Interviewer: The target is FlgN protein from unclassified Dehalobacter.

Target sequence: MPKKTIRALLEIYQRLLPQCEQHLAVLTEYNKVLDDYQTSKQDKKTLSHPETADALVLTDQEEIFDALLQKFSETRAQTFVGFKSNIDKTSQLKNELCQAIGVLQFRNELLKSYLSDAEYRQFCEVHDALRISLDKIREIDQQIIPKIQTELESVKIELFRIRGVKKMKFAYGSPVSREPRFIDKSK

Starting minibinder: MSRINKNMSYEERREALEKDLKEYYEKNFGDDPGGSLFVEYGLALFDIKYLKELIAEVREERRRR

The predicted pose of the binder on its target:
């Protein structure tokens, strides 16, 4: 019984490893696309004196970014569901092992008693390789997240400016002209 | 488990999500490699989805001017 459960746990880790490597490649590409997009925005901001094409170029870049953002959002959502599903399965298997062994808390070292030295080393090698791959994914996300948050702040500011008039409408229960329009007498 | 609802700000929802993901990680025996990724990947996904929503709102508001 414990050995079958341990084999099932190892199998899940073995399936996760190539999925993590595949997603690392996707995230690396996404990180590069974000850099290119942000650099292109900055270059147009500093370079923009051609009367002919600025609006058209910005629209093209926005459409390209939207398509990439949509693709990456969908890919991440599917990956996250898969990660959660596999974690739920490993949690169930670890609980089964704990009950079968008679312990409260799972630790990898518990597997030594049920595996040969070669089997235990294989388990540890797969576990360590998976952790390294996940650390690399986390490192790239630590680069991606600040870039996304920079774009979030930019978009929040734009939305706030557009909705400035709507804040005045938020005061429906009191006259908007409670403060006279003459406040803008500052020059 | 889940403390997130649509009446919360982005910052409140993100903080609640992080807390939920960390609690889930603790229940998975601490050593699970997938659990470690679960927190960071979930937060990145949330931020990307929120950015998409804000961009759509800005474009709708621009169209209405």

Designer: Every structure and binding outcome here is computed, not measured.

Interviewer: The first candidate changes binder Phe38 to Asn, Asp47 to Leu and Arg62 to Tyr. Phe38 rests on target Phe80 and Lys84, Asp47 grazes Ile145, and Arg62 pairs with Glu62 and Glu158. What's the verdict?

Designer: Unfavorable: weaker predicted binding. Leu47 meets target Ile145, but Asn38 only brushes Ile87, Tyr62 forms no salt bridges, and the binder shifts. Lost aromatic packing and charge pairing may both matter.

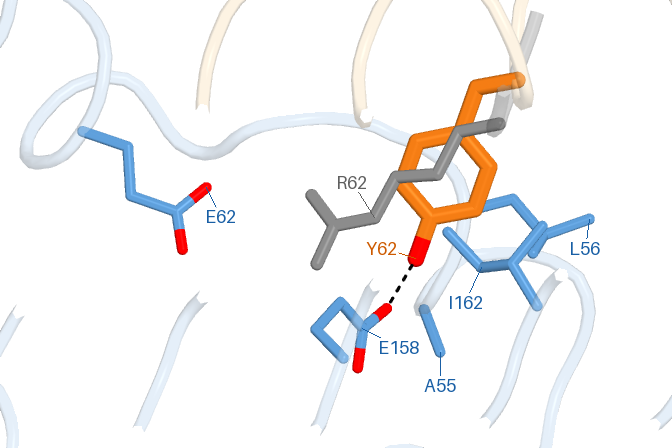
Binder Arg62 to Tyr near target Glu62 and Glu158, with the old side chain gray, the new orange and target residues blue. Dashes in these pictures mark polar contacts in a single prediction; the text counts only contacts that most of the models share.

Interviewer: Next come Asp32 to Leu, Pro33 to Val and Arg65 to Gln. Asp32 bonds to target Thr90 and Lys94, Pro33 contacts Tyr13, His127, Leu130 and Arg131, and Arg65 is free. Would these compromise the hold?

Designer: Unlikely; the predicted hold tightens, making this the best design so far. Leu32 takes over target Tyr13, His127 and Leu130, while Val33 keeps Arg131. The loop may fit this partly hydrophobic patch better, though no substitution is isolated.

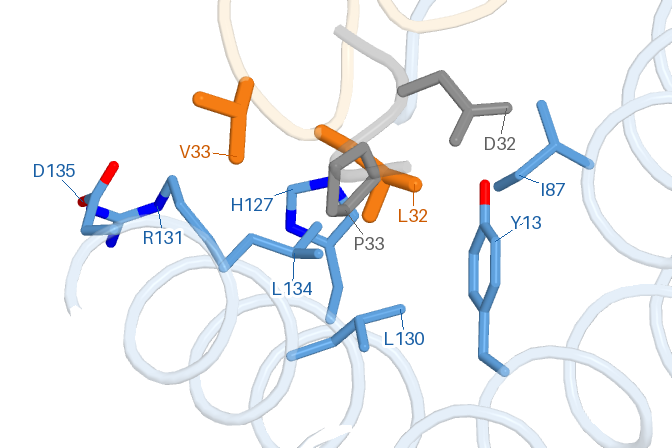
Asp32 to Leu and Pro33 to Val near target Tyr13, His127, Leu130 and Arg131.

Interviewer: Take Ser9 to Gly, Tyr24 to Ala, Phe38 to Leu and Ala44 to Val. Ser9 is free, Tyr24 hydrogen-bonds to target Asp88, Phe38 touches Phe83 and Leu134, and Ala44 touches Ile145. Harmful or helpful?

Designer: Neither, the predictions suggest. Ala24 loses contact, but Leu38 nestles among target Phe80, Phe83, Lys84 and Ile87, and Val44 adds Arg76. Another hydrophobic residue seems acceptable at 38.

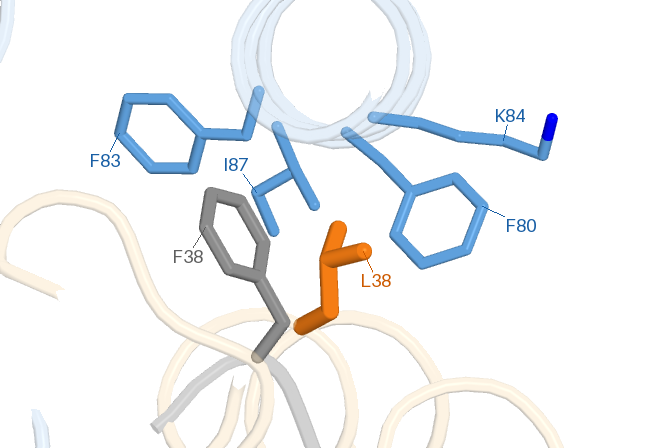
Phe38 to Leu near target Phe80, Phe83, Lys84 and Ile87.

Interviewer: How do Met8 to Tyr, Phe29 to Ile, Asp31 to Met and Tyr50 to Gln affect recognition? Met8 is free, Phe29 touches target Ile87, Asp31 pairs with Lys94, and Tyr50 lies against Leu152.

Designer: Predicted recognition is essentially the same. Met31 takes over target Ile87, Ile29 reaches Ser91 and Asn95, and Gln50 skims Leu152. The loop apparently trades one set of contacts for another.

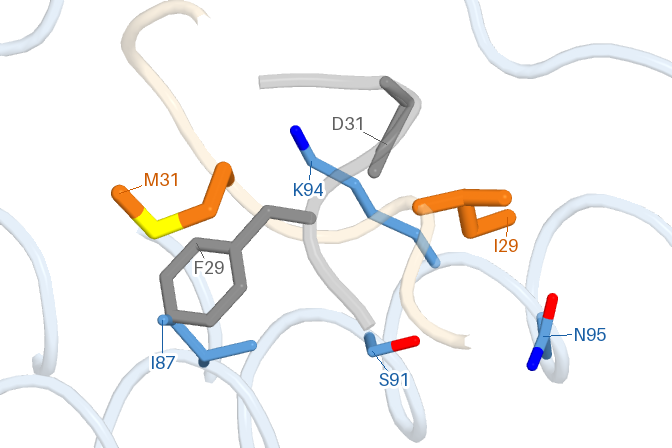
Asp31 to Met and Phe29 to Ile near target Ile87, Ser91, Lys94 and Asn95.

Interviewer: What's the verdict on Asn7 to Tyr, Leu32 to Asn and Arg59 to His? Asn7 is free, Leu32 covers target Tyr13, His127 and Leu130, and Arg59 pairs with Asp66.

Designer: Indifferent: no real change in predicted binding. His59 hydrogen-bonds to target Asp66, and Asn32 loses contact. That cautions against crediting Leu32 alone for the earlier gain.

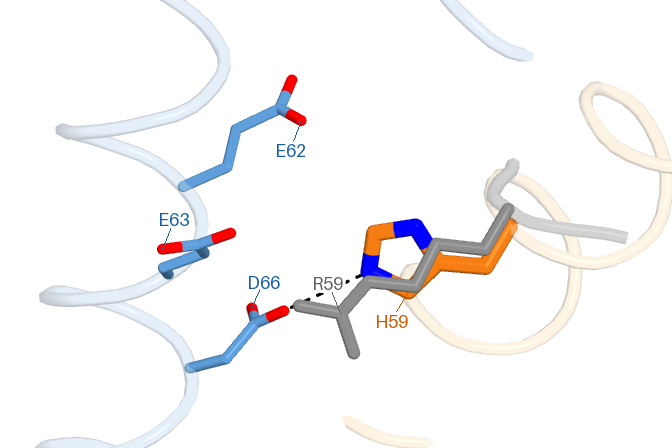
Arg59 to His near target Glu62, Glu63 and Asp66.

Interviewer: Would Met8 to Glu, Tyr24 to Gln, Asp47 to Met and Tyr50 to Asp compromise the hold? Met8 is free, Tyr24 bonds to target Asp88, Asp47 grazes Ile145 and Ile148, and Tyr50 touches Leu152.

Designer: Yes, severely, according to the prediction. Gln24 detaches and Asp50 hardly reaches target Leu152, although Met47 packs more closely. Similar losses were tolerated before, so contacts explain little; a charge beside Leu152 might be costly.

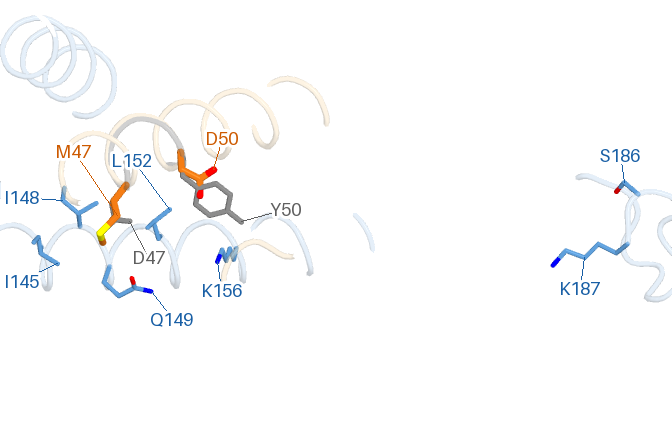
Asp47 to Met and Tyr50 to Asp near target Ile145, Ile148, Gln149 and Leu152.

Interviewer: Consider Arg13 to Lys, Leu37 to Glu and Glu40 to Lys. Arg13 is free, Leu37 sits on target Leu134, and Glu40 pairs with Arg138 and touches Gln142 and Ile145. Harmful or helpful?

Designer: Very harmful, in the model. Glu37 leaves target Leu134 to pair with Arg138, and Lys40 keeps only glancing contacts. Losing hydrophobic cover and placing a positive charge near Arg138 are both plausible causes.

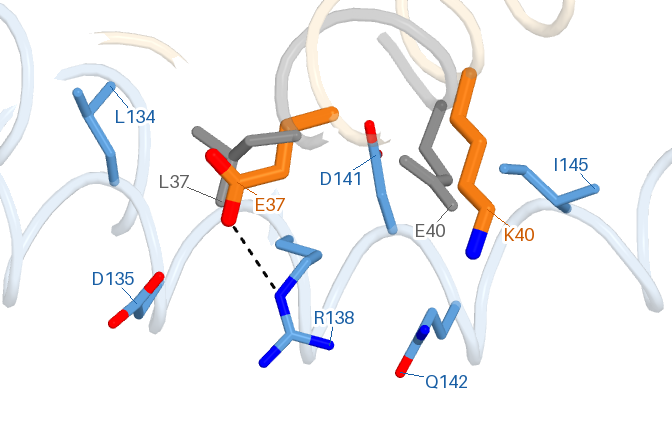
Glu40 to Lys and Leu37 to Glu near target Leu134, Arg138 and Ile145.

Interviewer: What about recognition with Tyr41 to His, Leu45 to Gln, Lys52 to Arg and Glu57 to His? Tyr41 contacts target His23, Arg76 and Phe80, Leu45 touches Arg76 and Ala77, and Lys52 and Glu57 pair with Asp66 and Arg163 respectively.

Designer: Predicted recognition improves, and this becomes the best design so far. His41 hydrogen-bonds to target Arg76 and Gln45 to Ser73. Arg52 preserves the Asp66 pairing, while His57 rests on Leu159 without a salt bridge. Polar partners may suit Ser73 and Arg76, but the credit is shared.

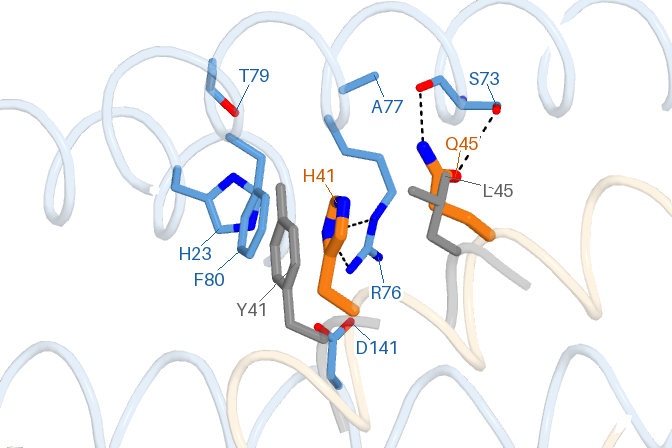
Tyr41 to His and Leu45 to Gln near target Ser73, Arg76 and Phe80.

Interviewer: Your verdict on Asp31 to Phe, Leu32 to Lys and Arg52 to Met? Asp31 pairs with target Lys94, Leu32 covers His127, Leu130 and Leu134, and Arg52 bonds to Asp66 and Gln70.

Designer: Unfavorable: binding is computed to weaken. Phe31 fills the patch that Lys32 vacates, and Met52 still packs, but the salt bridges to target Lys94 and Asp66 vanish. Packing probably cannot make up for them together.

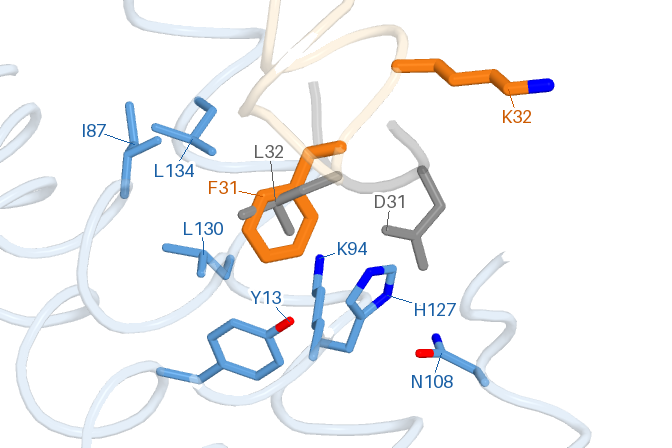
Asp31 to Phe and Leu32 to Lys near target Lys94, His127, Leu130 and Leu134.

Interviewer: Would Ser36 to Thr, Ala44 to Leu and Leu54 to Ala compromise the hold? Ser36 grazes target Arg138, Ala44 touches Ile145, and Leu54 contacts Leu152, Val155 and Lys156.

Designer: Unlikely; the modelled hold stays about the same. Thr36 leans on target Arg138, Leu44 adds Phe72, Arg76 and Ile144, and Ala54 retains only Val155. Gains and losses may cancel.

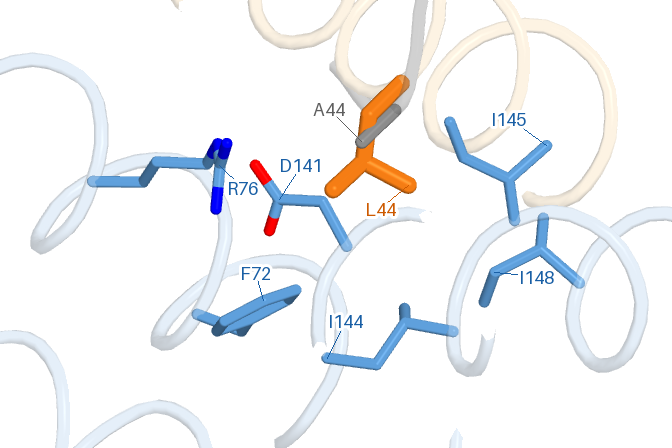
Ala44 to Leu near target Phe72, Arg76, Ile144 and Ile145.

Interviewer: Are Arg14 to Met, Tyr25 to Glu and Leu54 to Ile harmful or helpful? Arg14 brushes target Ile145 and Gln149, Tyr25 brushes Lys84, and Leu54 sits against Leu152, Val155 and Lys156.

Designer: Predicted to be very harmful. The binder shifts, bringing Met14 to target Leu159 and Glu25 to Lys156, while Ile54 scarcely meets Val155. Alanine was tolerated at 54, so disturbed placement of the first helix seems likelier than lost packing there.

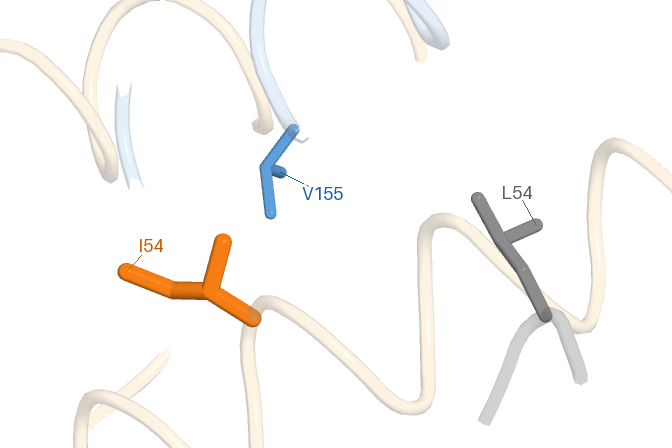
Leu54 to Ile near target Val155.

Interviewer: How does recognition respond to Val33 to Leu, Glu40 to Gln, Tyr50 to Val and Arg52 to Ser? Val33 touches target Leu134, Glu40 contacts Arg138 and Gln142, Tyr50 touches Leu152, and Arg52 bonds to Asp66 and Gln70.

Designer: Predicted recognition suffers. Leu33 and Val50 keep packing, and Gln40 bonds to the backbone of target Arg138. Ser52, however, is too short for Asp66 and Gln70, again suggesting that those bonds matter.

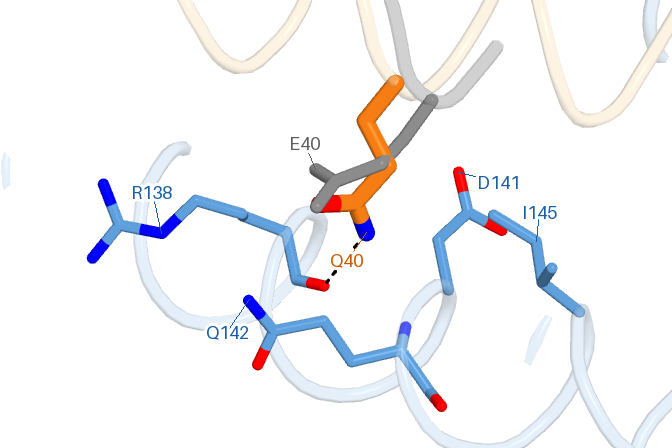
Glu40 to Gln near target Arg138, Asp141, Gln142 and Ile145.

Interviewer: What's the verdict on Ala44 to Leu, Leu51 to Val and Ile55 to Met? Ala44 touches target Ile145, Leu51 sits among Phe65, Leu69, Ile148, Leu152 and Val155, and Ile55 touches Val155.

Designer: Indifferent: predicted binding barely moves. Val51 retains only target Leu152, but Met55 reaches Phe65 and Leu44 reaches Phe72. Larger neighbours may compensate for the smaller residue.

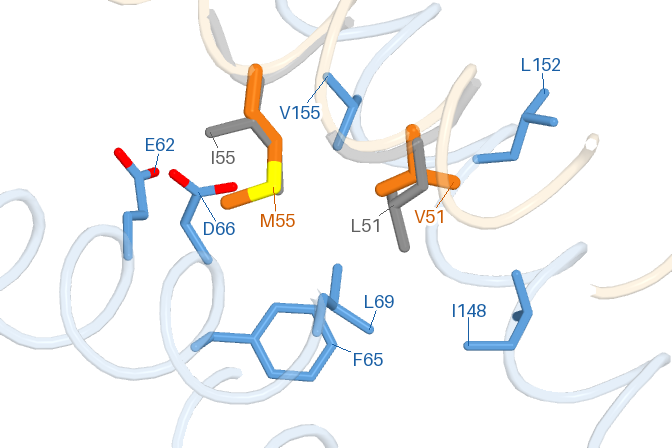
Leu51 to Val and Ile55 to Met near target Phe65, Leu69, Leu152 and Val155.

Interviewer: Would Arg14 to Glu, Leu37 to Ala and Gln65 to Arg compromise the hold? Arg14 grazes target Gln149, Leu37 contacts Phe83, Leu134 and Ile137, and Gln65 bonds to the Ile162 backbone.

Designer: Yes, a looser hold is expected. Glu14 bonds to target Gln149, but Arg65 comes free and Ala37 touches only Arg138. As with glutamate at 37, leaving that hydrophobic patch is a plausible cost.

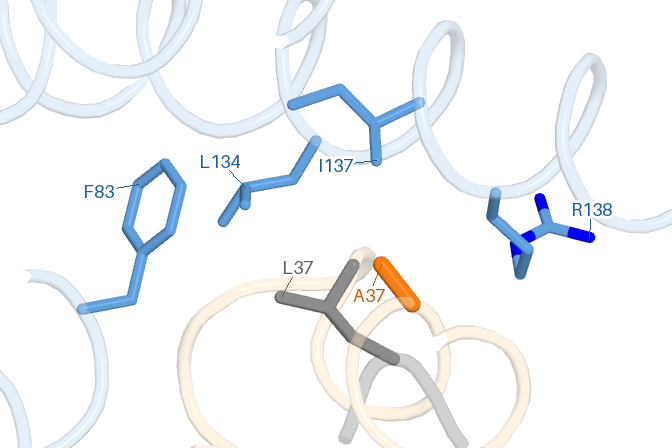
Leu37 to Ala near target Phe83, Leu134, Ile137 and Arg138.

Interviewer: Take Phe29 to Met, Val58 to Ile, Arg62 to Tyr and Arg64 to Trp. Phe29 touches target Ile87, Val58 touches Glu158 and Leu159, Arg62 pairs with Glu62 and Glu158, and Arg64 lies near Lys166. Harmful or helpful?

Designer: Harmful, the predictions indicate. Ile58 adds target Val155, but Met29 and Trp64 make no lasting contact. Tyr62 swaps salt bridges for packing on Ala55, Leu58 and Ile162; this acidic site probably prefers arginine.

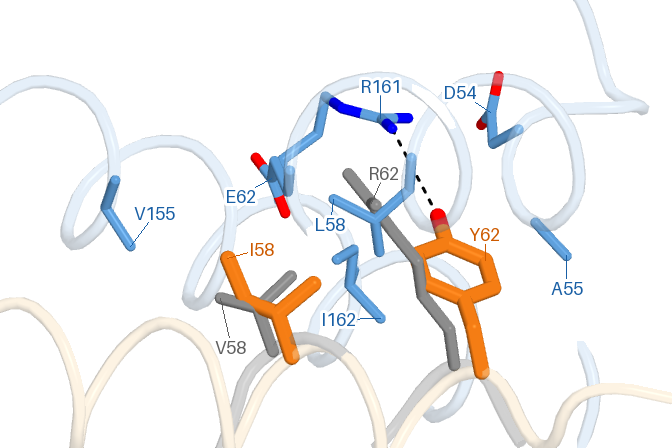
Arg62 to Tyr and Val58 to Ile near target Glu62, Val155 and Ile162.

Interviewer: How would Tyr10 to Met, His41 to Tyr and Glu61 to Leu affect recognition? Tyr10 touches target Leu152, His41 bonds to Arg76, and Glu61 pairs with Arg163 and Lys166.

Designer: Recognition suffers in the model. Tyr41 regains target His23, but Met10 detaches and Leu61 trades its salt bridges for Ile162. Those lost pairings could be responsible, though the reversal at 41 may contribute.

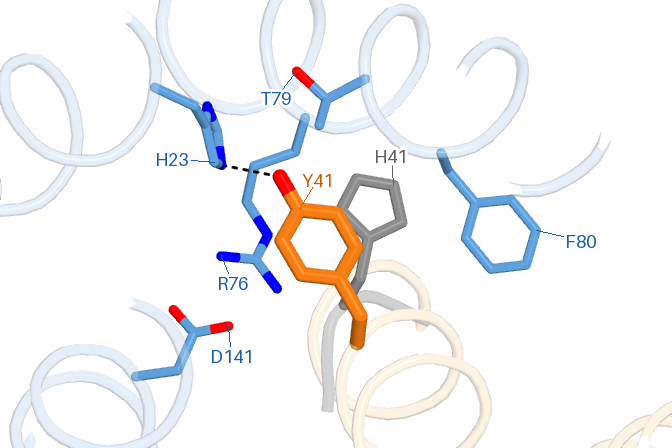
His41 to Tyr near target His23, Arg76 and Phe80.

Interviewer: Which design is best overall?

Designer: The one carrying Asp32 to Leu, Pro33 to Val, Tyr41 to His, Leu45 to Gln, Lys52 to Arg, Glu57 to His and Arg65 to Gln. Its predicted binding far exceeds the starting design's, with a confidently modelled interface.

Final sequence: MSRINKNMSYEERREALEKDLKEYYEKNFGDLVGGSLFVEHGLAQFDIKYLRELIAHVREERRRQ

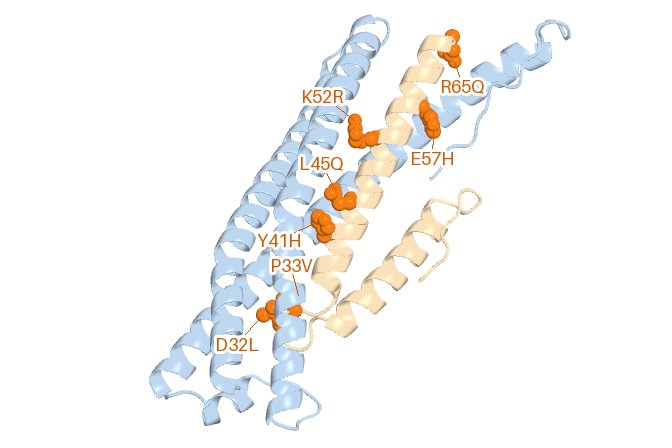
The final complex, with the target pale blue, the binder pale orange and substituted side chains as orange spheres.

Interviewer: What does this target want from a binder?

Designer: The predictions favor a long helix with hydrophobic anchors and matched charges, though substitutions came in groups, so individual roles are inferred. Binder positions 37 and 38 suit hydrophobic side chains against target Phe80, Phe83 and Leu134. Binder Ile48, Leu51 and Leu54 cover the stretch around target Leu69, Ile148 and Leu152, with some freedom in size. Between these patches, binder His41 and Gln45 supply hydrogen bonds to target Arg76 and Ser73.

Positive residues are favored at binder 52 and 62, facing target Asp66, Glu62 and Glu158. Glutamates suit 40 and 61, facing target Arg138, Arg163 and Lys166. Avoid shrinking or charging Leu37, reversing the charge at 40, and trading the salt bridges at 52, 61 or 62 for packing alone.